# A minibinder for a Parcubacteria group dUTP diphosphatase

The target was a dUTP diphosphatase from the Parcubacteria group.

Target sequence: MLSFKVQKLSPNAILPTKNNQDDAGIDIYTNESHTLNPGETYMFSTGIAVEFPRGYVALLWDRSGLGSNGIHRLAGVIDSGYRGEWKVILVNLTKKPYGIKAGDKVIQCVMQKFEPVRIKEVKKLSDTKRAAAGFGSSGR

Starting binder: QEMTFEEAMEILEQYDPGLADMVRKLLSRSKEEQIKVYRLIYEFYKEMGNEKMARVFAELIKIVEAQ

Modelled complex:
């Protein structure tokens, strides 16, 4: 199970939660209140910092409740080396104000594994191994 | 090294296609509004130490300012 260590940076921060263990998304809460006026973009604080292993990236994506109401995220790729406070940038694309209160879920986070690569220049490629690998041979 | 809008969007599309789509939706807004949004995204990535993404949004600001 992937380690996801959370440090509260303020006493009013709320620990991320999962509604269902099988759900990909981790709910992230804001620790501040702000009403997003029509067309407004705002950067919400969370009061948390997070540590997760190298080889992973945290991807922020819209919660269905906010997205269906025209409130969408901007920026949302967080590297494993970042130890600062998580911020959530939201824009209101509607013509109505949308109130967000401290303690509300403002985004969800999905943990994505990626494959690190080592780039190596060679003078000549192997004949059989690379051809077989290129056509779905073993080595997955 | 100046970056065209198309070059900035190619980089952004590969990195975060959802954000690229949002930038396209914001093109109809005033210069001032676009710059305000780009500065917030710049701050997000600059604080994180993601200099590649911070540069993309710094270049988008310059492009909008030049229009």
């Amino acid at each position: 199970m992937l380690s996801f260590k959370v440090q509260k940076l303020s006493p009013n921060a709320i620990l991320p939660t999962k509604n269902n263990q099988d759900d990909a998304g981790i709910d992230i809460y804001t620790n501040e209140s702000h009403t997003l006026n029509p067309g407004e973009t705002y950067m919400f604080s969370t009061g948390i910092a997070v540590e997760f292993p190298r080889g992973y990236v945290a991807l922020l994506w819209d919660r269905s409740g906010l997205g269906s109401n025209g409130i969408h995220r901007l920026a949302g790729v967080i590297d494993s080396g970042y130890r600062g406070e998580w911020k959530v940038i939201l824009v209101n694309l509607t013509k109505k104000p949308y109130g967000i209160k401290a303690g509300d879920k403002v985004i969800q986070c999905v943990m994505q594994k990626f494959e690190p690569v080592r780039i190596k220049e060679v003078k000549k490629l192997s004949d059989t191994k690379r051809a077989a690998a290129g056509f779905g041979s073993s080595g997955r | 090294q100046e970056m065209t809008f198309e070059e900035a969007m190619e980089i952004l599309e590969q990195y975060d296609p959802g954000l690229a789509d949002m930038v396209r939706k914001l093109l109809s807004r005033s210069k001032e509004e676009q710059i305000k949004v780009y500065r917030l995204i710049y701050e997000f990535y600059k604080e994180m130490g993601n200099e590649k993404m911070a540069r993309v949004f710094a270049e988008l600001i310059k492009i909008v300012e030049a229009q």

All structures and effects described here were computed, and none was measured.

## Helices 2 and 3 along the target's L74–G76 loop

The binder mutations L19Q+R29F were predicted to be very harmful, so the starting design remained the running best. L19, in helix 2, had rested against target L74 and A75. Glutamine kept to L74 and hydrogen-bonded to its backbone, but left A75. Loop residue R29 had hydrogen-bonded to the backbone of target G39, which phenylalanine's side chain cannot do, and F29 instead lay against G39 and L93. Either exchange could have been responsible.

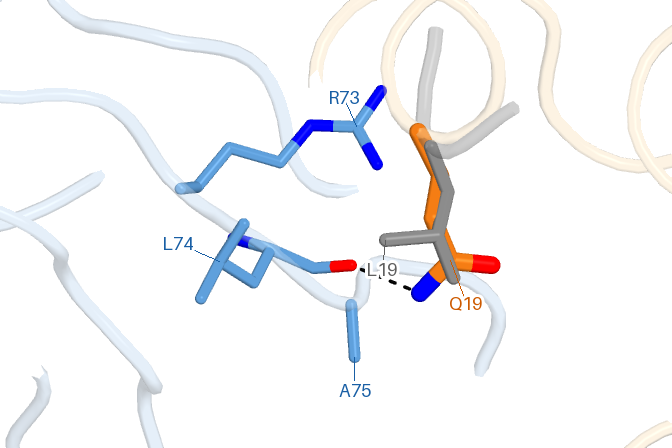
L19Q beside target R73, L74 and A75, with the old side chain in gray, the new one in orange and target residues in blue. Here and below, any dashes link polar atoms that lie close in one sampled model; only those that persist from model to model count as bonds in the text.

With M22T+E33T, computed binding fell steeply, and the pair was dropped. The long, flexible M22 of helix 2 had reached target H72, L74 and L93, whereas E33 in helix 3 had no lasting partner. Threonine's shorter reach may have mattered, but the mutant could not be placed reliably enough to tell.

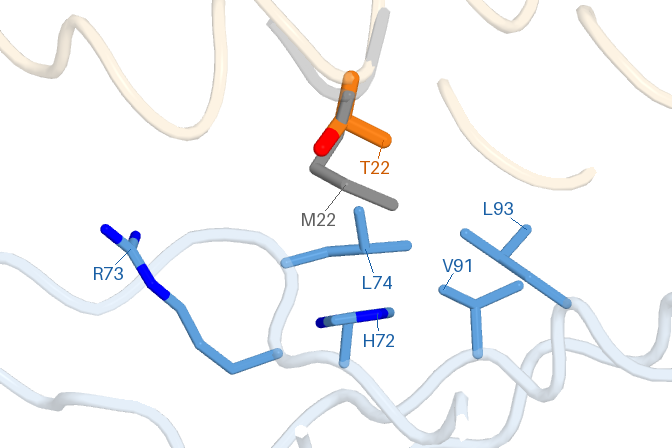
M22T near target H72, L74, V91 and L93.

F44Y+E47M, both in helix 3, also ranked far below the starting design. F44 had sat among target A75, I78, K87 and I89; tyrosine lost I78 and picked up M43 and G76. Position 47 moved from target Y82 to K87, and binder M48 lost target V77. A hydroxyl in a largely nonpolar site and the removal of an acid near a lysine were both plausible costs.

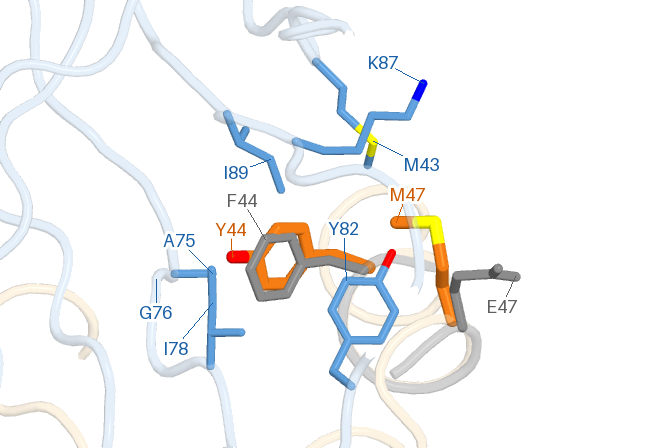
F44Y+E47M among target M43, A75, I78, Y82, K87 and I89.

The modelled interaction became much weaker with L19M+Y45E, which was discarded. L19 had covered target L74 and A75, while Y45 in helix 3 had leaned on A75 and hydrogen-bonded to the G76 backbone. No dependable pose emerged. Glutamate would put a charge where an aromatic ring had covered the loop, a likely penalty, although the methionine may have contributed.

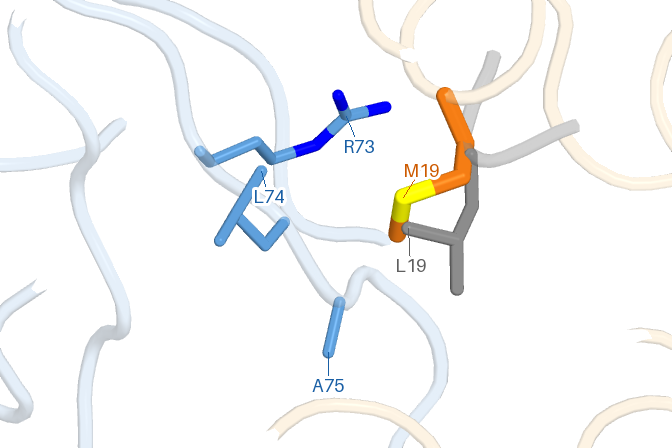
L19M next to target R73, L74 and A75.

R29Q+I41F was predicted to destabilize the complex severely and was not kept. R29 had bonded to the backbone of target G39, and I41 in helix 3 had touched target L74. The mutant's position on the target was uncertain, so crowding by the larger ring at 41 remained only a possible explanation.

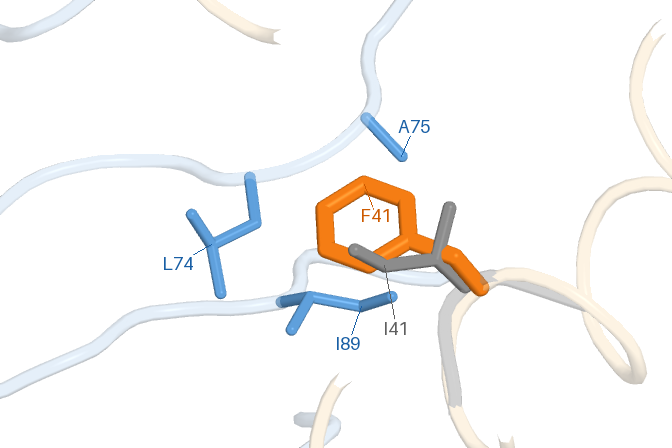
I41F laid onto the earlier design's pose, near target L74, A75 and I89.

G18P+I41V ranked better and became the running best. G18 in helix 2 had only grazed target R73, whereas proline settled against it. Valine, one carbon smaller than isoleucine, shifted position 41 from target L74 to A75. Binder D16 also gained a hydrogen bond to the target's G76 backbone, and binder L40 reached target I89. Proline may have stiffened the start of its helix, or valine may have allowed closer seating; their effects were not separated.

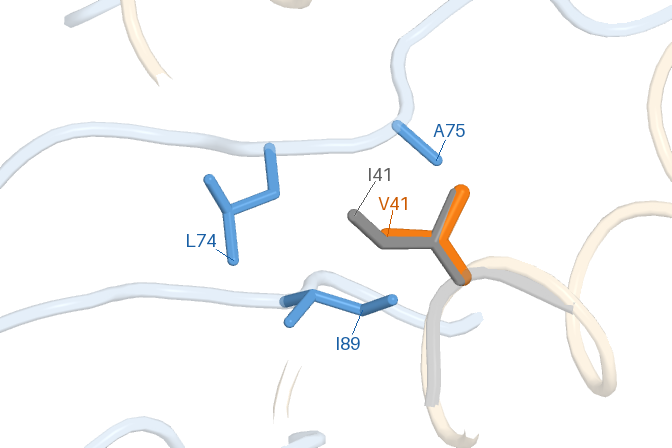
I41V beside target L74, A75 and I89.

## Helix 3 and the target's strands

L40Q+Y45D sent computed binding far below the new running best and was rejected. L40 had lain across target strand residues T41, M43 and I89. Y45 had contacted target A75 and, in this design, the V77 backbone. The mutant had no trustworthy pose. Both mutations put polar groups in place of large hydrophobic surfaces, which probably made burial against the target less favorable.

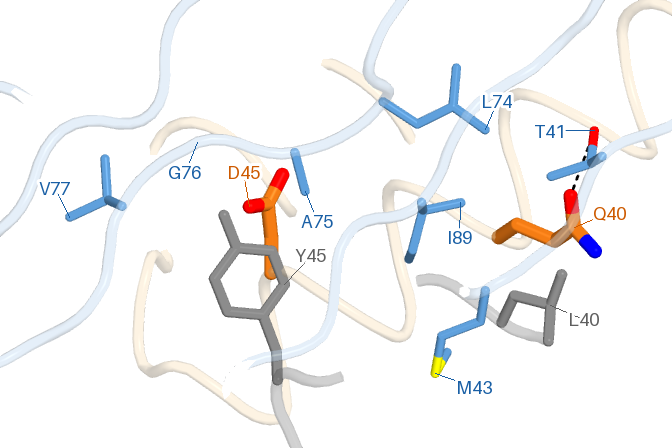
L40Q+Y45D with target T41, M43, A75, V77 and I89.

V37N+L40V was likewise predicted to do substantial harm and was set aside. Asparagine replaced the nonpolar contact between V37 and target T41 with a hydrogen bond, while V40 retained leucine's partners, target T41, M43 and I89. Binder V41 gained target L74, but binder F44 lost target I78 and binder M48 lost target D79. The helix may have shifted, and the new bond evidently did not compensate.

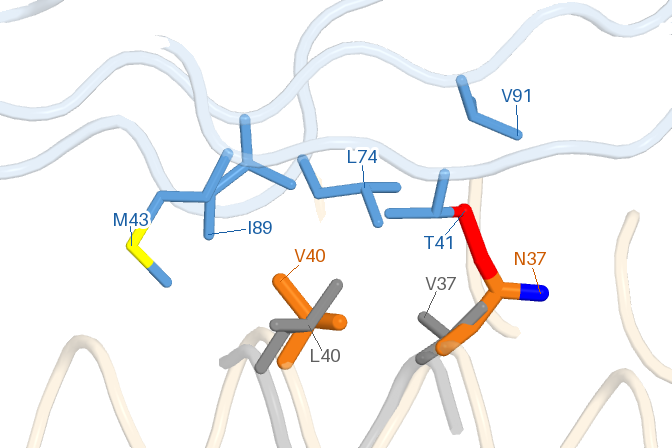
V37N+L40V near target T41, M43 and I89.

K25L+F44M ranked much worse, leaving the running best unchanged. Position 25 in helix 2 merely brushed target L93 with either side chain. M44 held target K87 and I89 but gave up the ring's contacts with A75 and I78. Binder E47 gained a salt bridge to target K87, while binder L19, R29 and L40 lost their links to target A75, the G39 backbone and I89, respectively. These changes suggested a looser fit without establishing a cause.

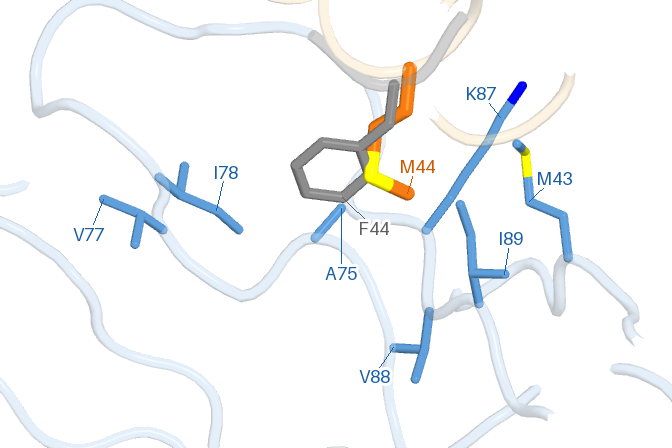
F44M among target A75, I78, K87 and I89.

## The binder's D16 loop and the groove beside target A75

With D16M+V41M, the modelled interaction weakened sharply, and neither mutation was retained. Loop residue D16 had formed a salt bridge with target R73, bonded to the G76 backbone and touched V77; V41 had rested on target A75. The prediction settled on no clear arrangement. Methionine cannot supply the charge that paired with the arginine, and its extra length at 41 may also have fitted poorly.

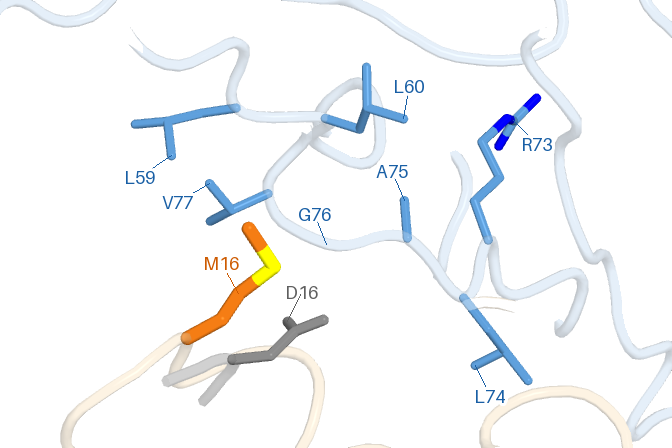
D16M near target R73, G76 and V77.

P18G+V41S was predicted to be strongly destabilizing and was abandoned. It removed the proline that met target R73 and put a small polar residue against target A75, leaving the pose unresolved. Because the starting design had docked with G18, suspicion fell more on serine. Together, the variants suggested that position 41 preferred a compact hydrophobic side chain.

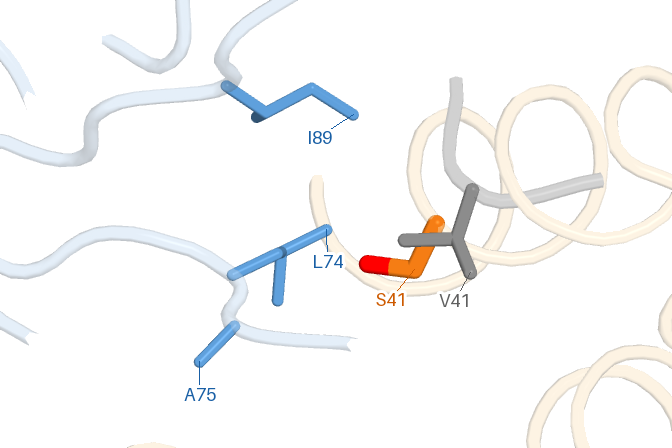
V41S beside target L74, A75 and I89.

V37T+F44L was predicted to be helpful and took over as the running best. Threonine, shaped like valine but carrying a hydroxyl, kept the packing on target T41 and added a hydrogen bond, whereas asparagine had provided only the bond. L44 contacted target K87 and I89, releasing A75 and I78. Binder V41 gained target L74, and binder E47 formed a salt bridge with target K87.

Binder L19, R29 and L40 lost the same contacts as in K25L+F44M, so those losses could not explain the opposite outcomes. The difference may have lain in threonine's dual role, leucine's shape or the retained K25.

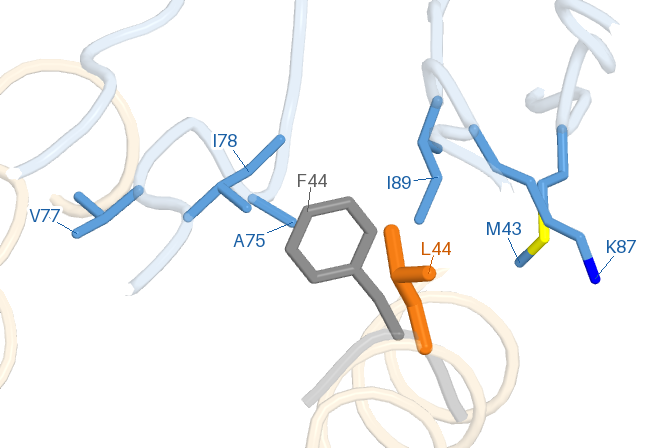
F44L among target A75, I78, K87 and I89.

## Helix 2 and the edge near target G39 and L93

Computed binding went up with L19Q+M22T, and this mutant became the running best. L19 by then touched only target L74; glutamine preserved that contact and added a hydrogen bond to the A75 backbone. T22 kept target L74 but relinquished H72 and L93. Binder K25 now lay against target L93, and binder Y45 bonded to the target's G76 backbone, while binder P18 left target R73.

Both mutations had appeared in much poorer mutants of the starting design. Their value therefore seemed to depend on their partners or on the altered helix 3, where A75 no longer had L44 or L19 packed against it.

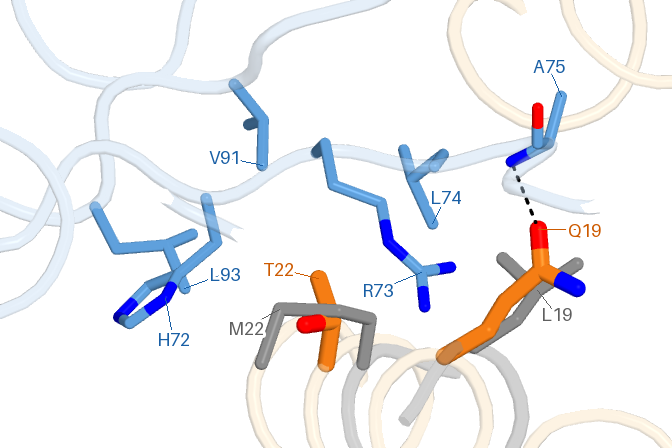
L19Q+M22T along target H72, L74, A75 and L93.

L40F+E47I, in helix 3, ranked far worse and was not carried forward. L40 had covered target T41 and M43, and E47 had combined packing and a hydrogen bond at target Y82 with the K87 salt bridge. No convincing pose was found. Isoleucine could make neither polar interaction, and phenylalanine may have been too bulky against the strand.

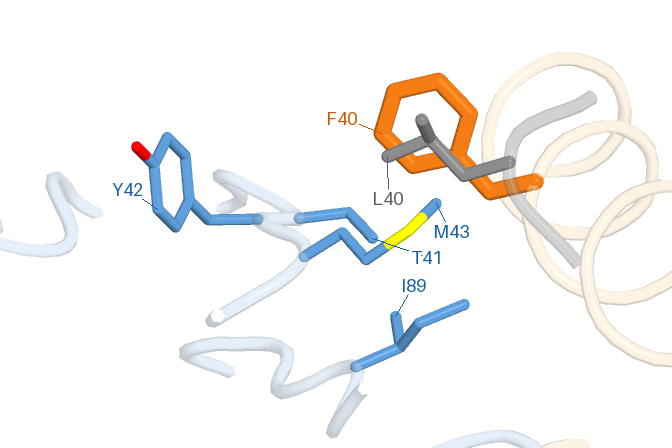
L40F beside target T41, M43 and I89.

R29Y+E33T was predicted to be harmless but brought no gain, so the running best stood. R29 had been only skimming target P38, G39 and L93, and tyrosine made fuller contact with G39 and L93. Position 33 stayed at the fringe of target G39. Extra packing at this edge appeared to be worth little.

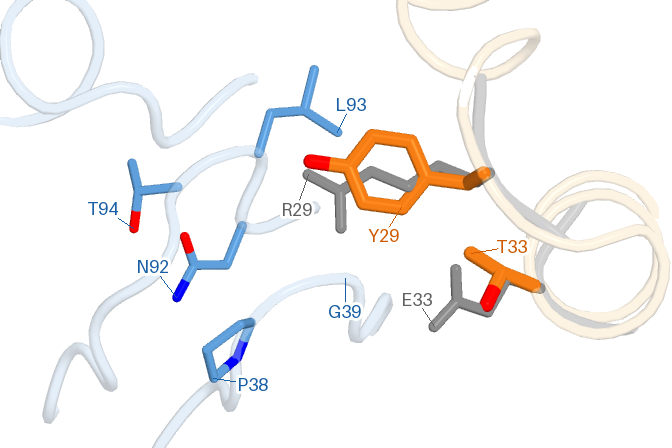
R29Y+E33T near target P38, G39 and L93.

M3K+Q19A left computed binding essentially level and was not adopted. Loop position 3 had no regular target contact with either residue. Alanine lost glutamine's packing on target L74 and its bond to the A75 backbone, only grazing R73 and L74. Meanwhile, binder P18 regained target R73 and binder Y45 packed against target V77. The glutamine's bond thus seemed dispensable, perhaps because nearby contacts compensated.

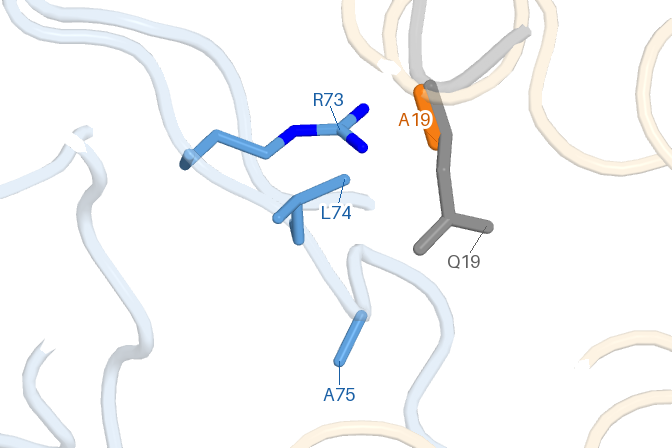
Q19A next to target R73, L74 and A75.

## Helix 3 at target Y82 and K87

E47Y+M48W was predicted to weaken the interaction greatly and was rejected. Y47 still touched target Y82 but lost the hydrogen bond to it and the salt bridge to K87. W48 added target A75 and V77 to methionine's partners, I78 and Y82, and the contact with target M43 passed from binder L40 to L44. The broader aromatic surface apparently could not offset the lost polar pairing, or itself displaced the helix.

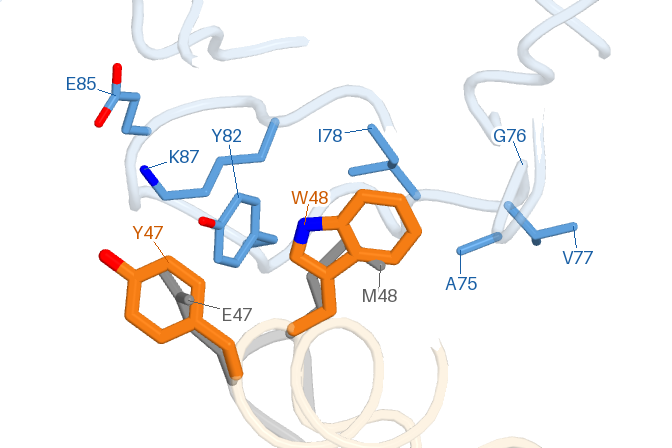
E47Y+M48W among target A75, V77, I78, Y82 and K87.

L44I+E47D ranked worse, though less drastically, and the running best was retained. Isoleucine kept leucine's partners, target K87 and I89. Aspartate preserved the packing and hydrogen bond at target Y82 but lost the K87 salt bridge, probably because it is one carbon shorter. Binder Y45 also lost its bond to the target's G76 backbone, and binder M48 left target I78. Isoleucine's branching close to the backbone may have contributed to that shift.

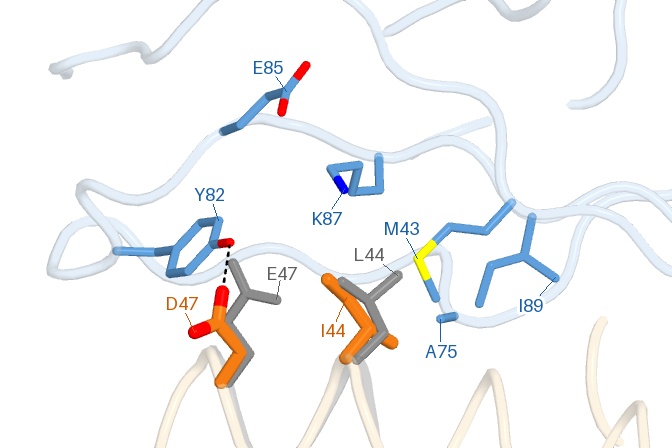
L44I+E47D near target Y82, K87 and I89.

## The interface as a whole

The best design overall carried G18P+L19Q+M22T+V37T+I41V+F44L. It ranked far above the starting design and had a confidently predicted interface.

Final binder: QEMTFEEAMEILEQYDPPQADTVRKLLSRSKEEQIKTYRLVYELYKEMGNEKMARVFAELIKIVEAQ

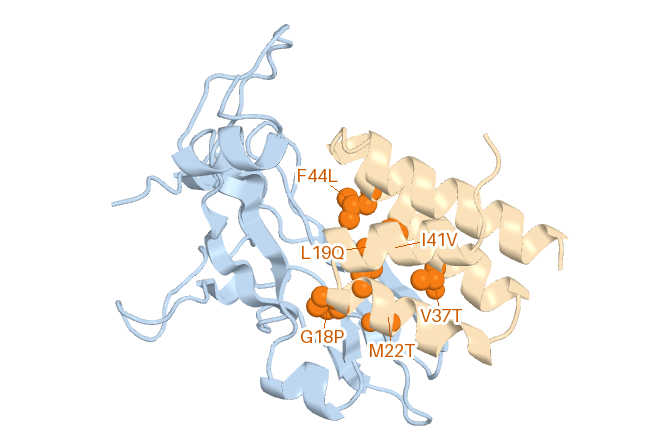
The final complex, with the target in pale blue, the binder in pale orange and side chains that differ from the start as orange spheres.

The predictions favored a binder that covered the target's R73–I78 loop and the adjacent strands with closely fitted side chains. Because mutations came in pairs, individual preferences remained inferences. On helix 3, they favored threonine at 37 to pack and hydrogen-bond with target T41, leucine at 40 over target T41 and M43, valine at 41 against target L74 and I89, and leucine at 44 against target K87 and I89. Binder Y45 supplied a ring over target A75 and bonds to the G76 and V77 backbone, while binder M48 covered target I78 and Y82.

They also favored an acid on each flank: binder D16 for target R73, and a full-length glutamate at 47 for target Y82 and K87. Binder Y15 and D16 covered target V77. In helix 2, the favored combination was proline at 18, glutamine and threonine at 19 and 22 against target L74, and K25 against target L93. Positions 3, 19, 29 and 33 tolerated some change in the final design.

The predictions argued against removing either acid, placing an acid at 45, using bulky or polar replacements at 40 or 41, or crowding 47 and 48 with aromatics. Added contacts alone did not reliably improve computed binding, and a mutation that ranked poorly in one combination could still belong in a better one.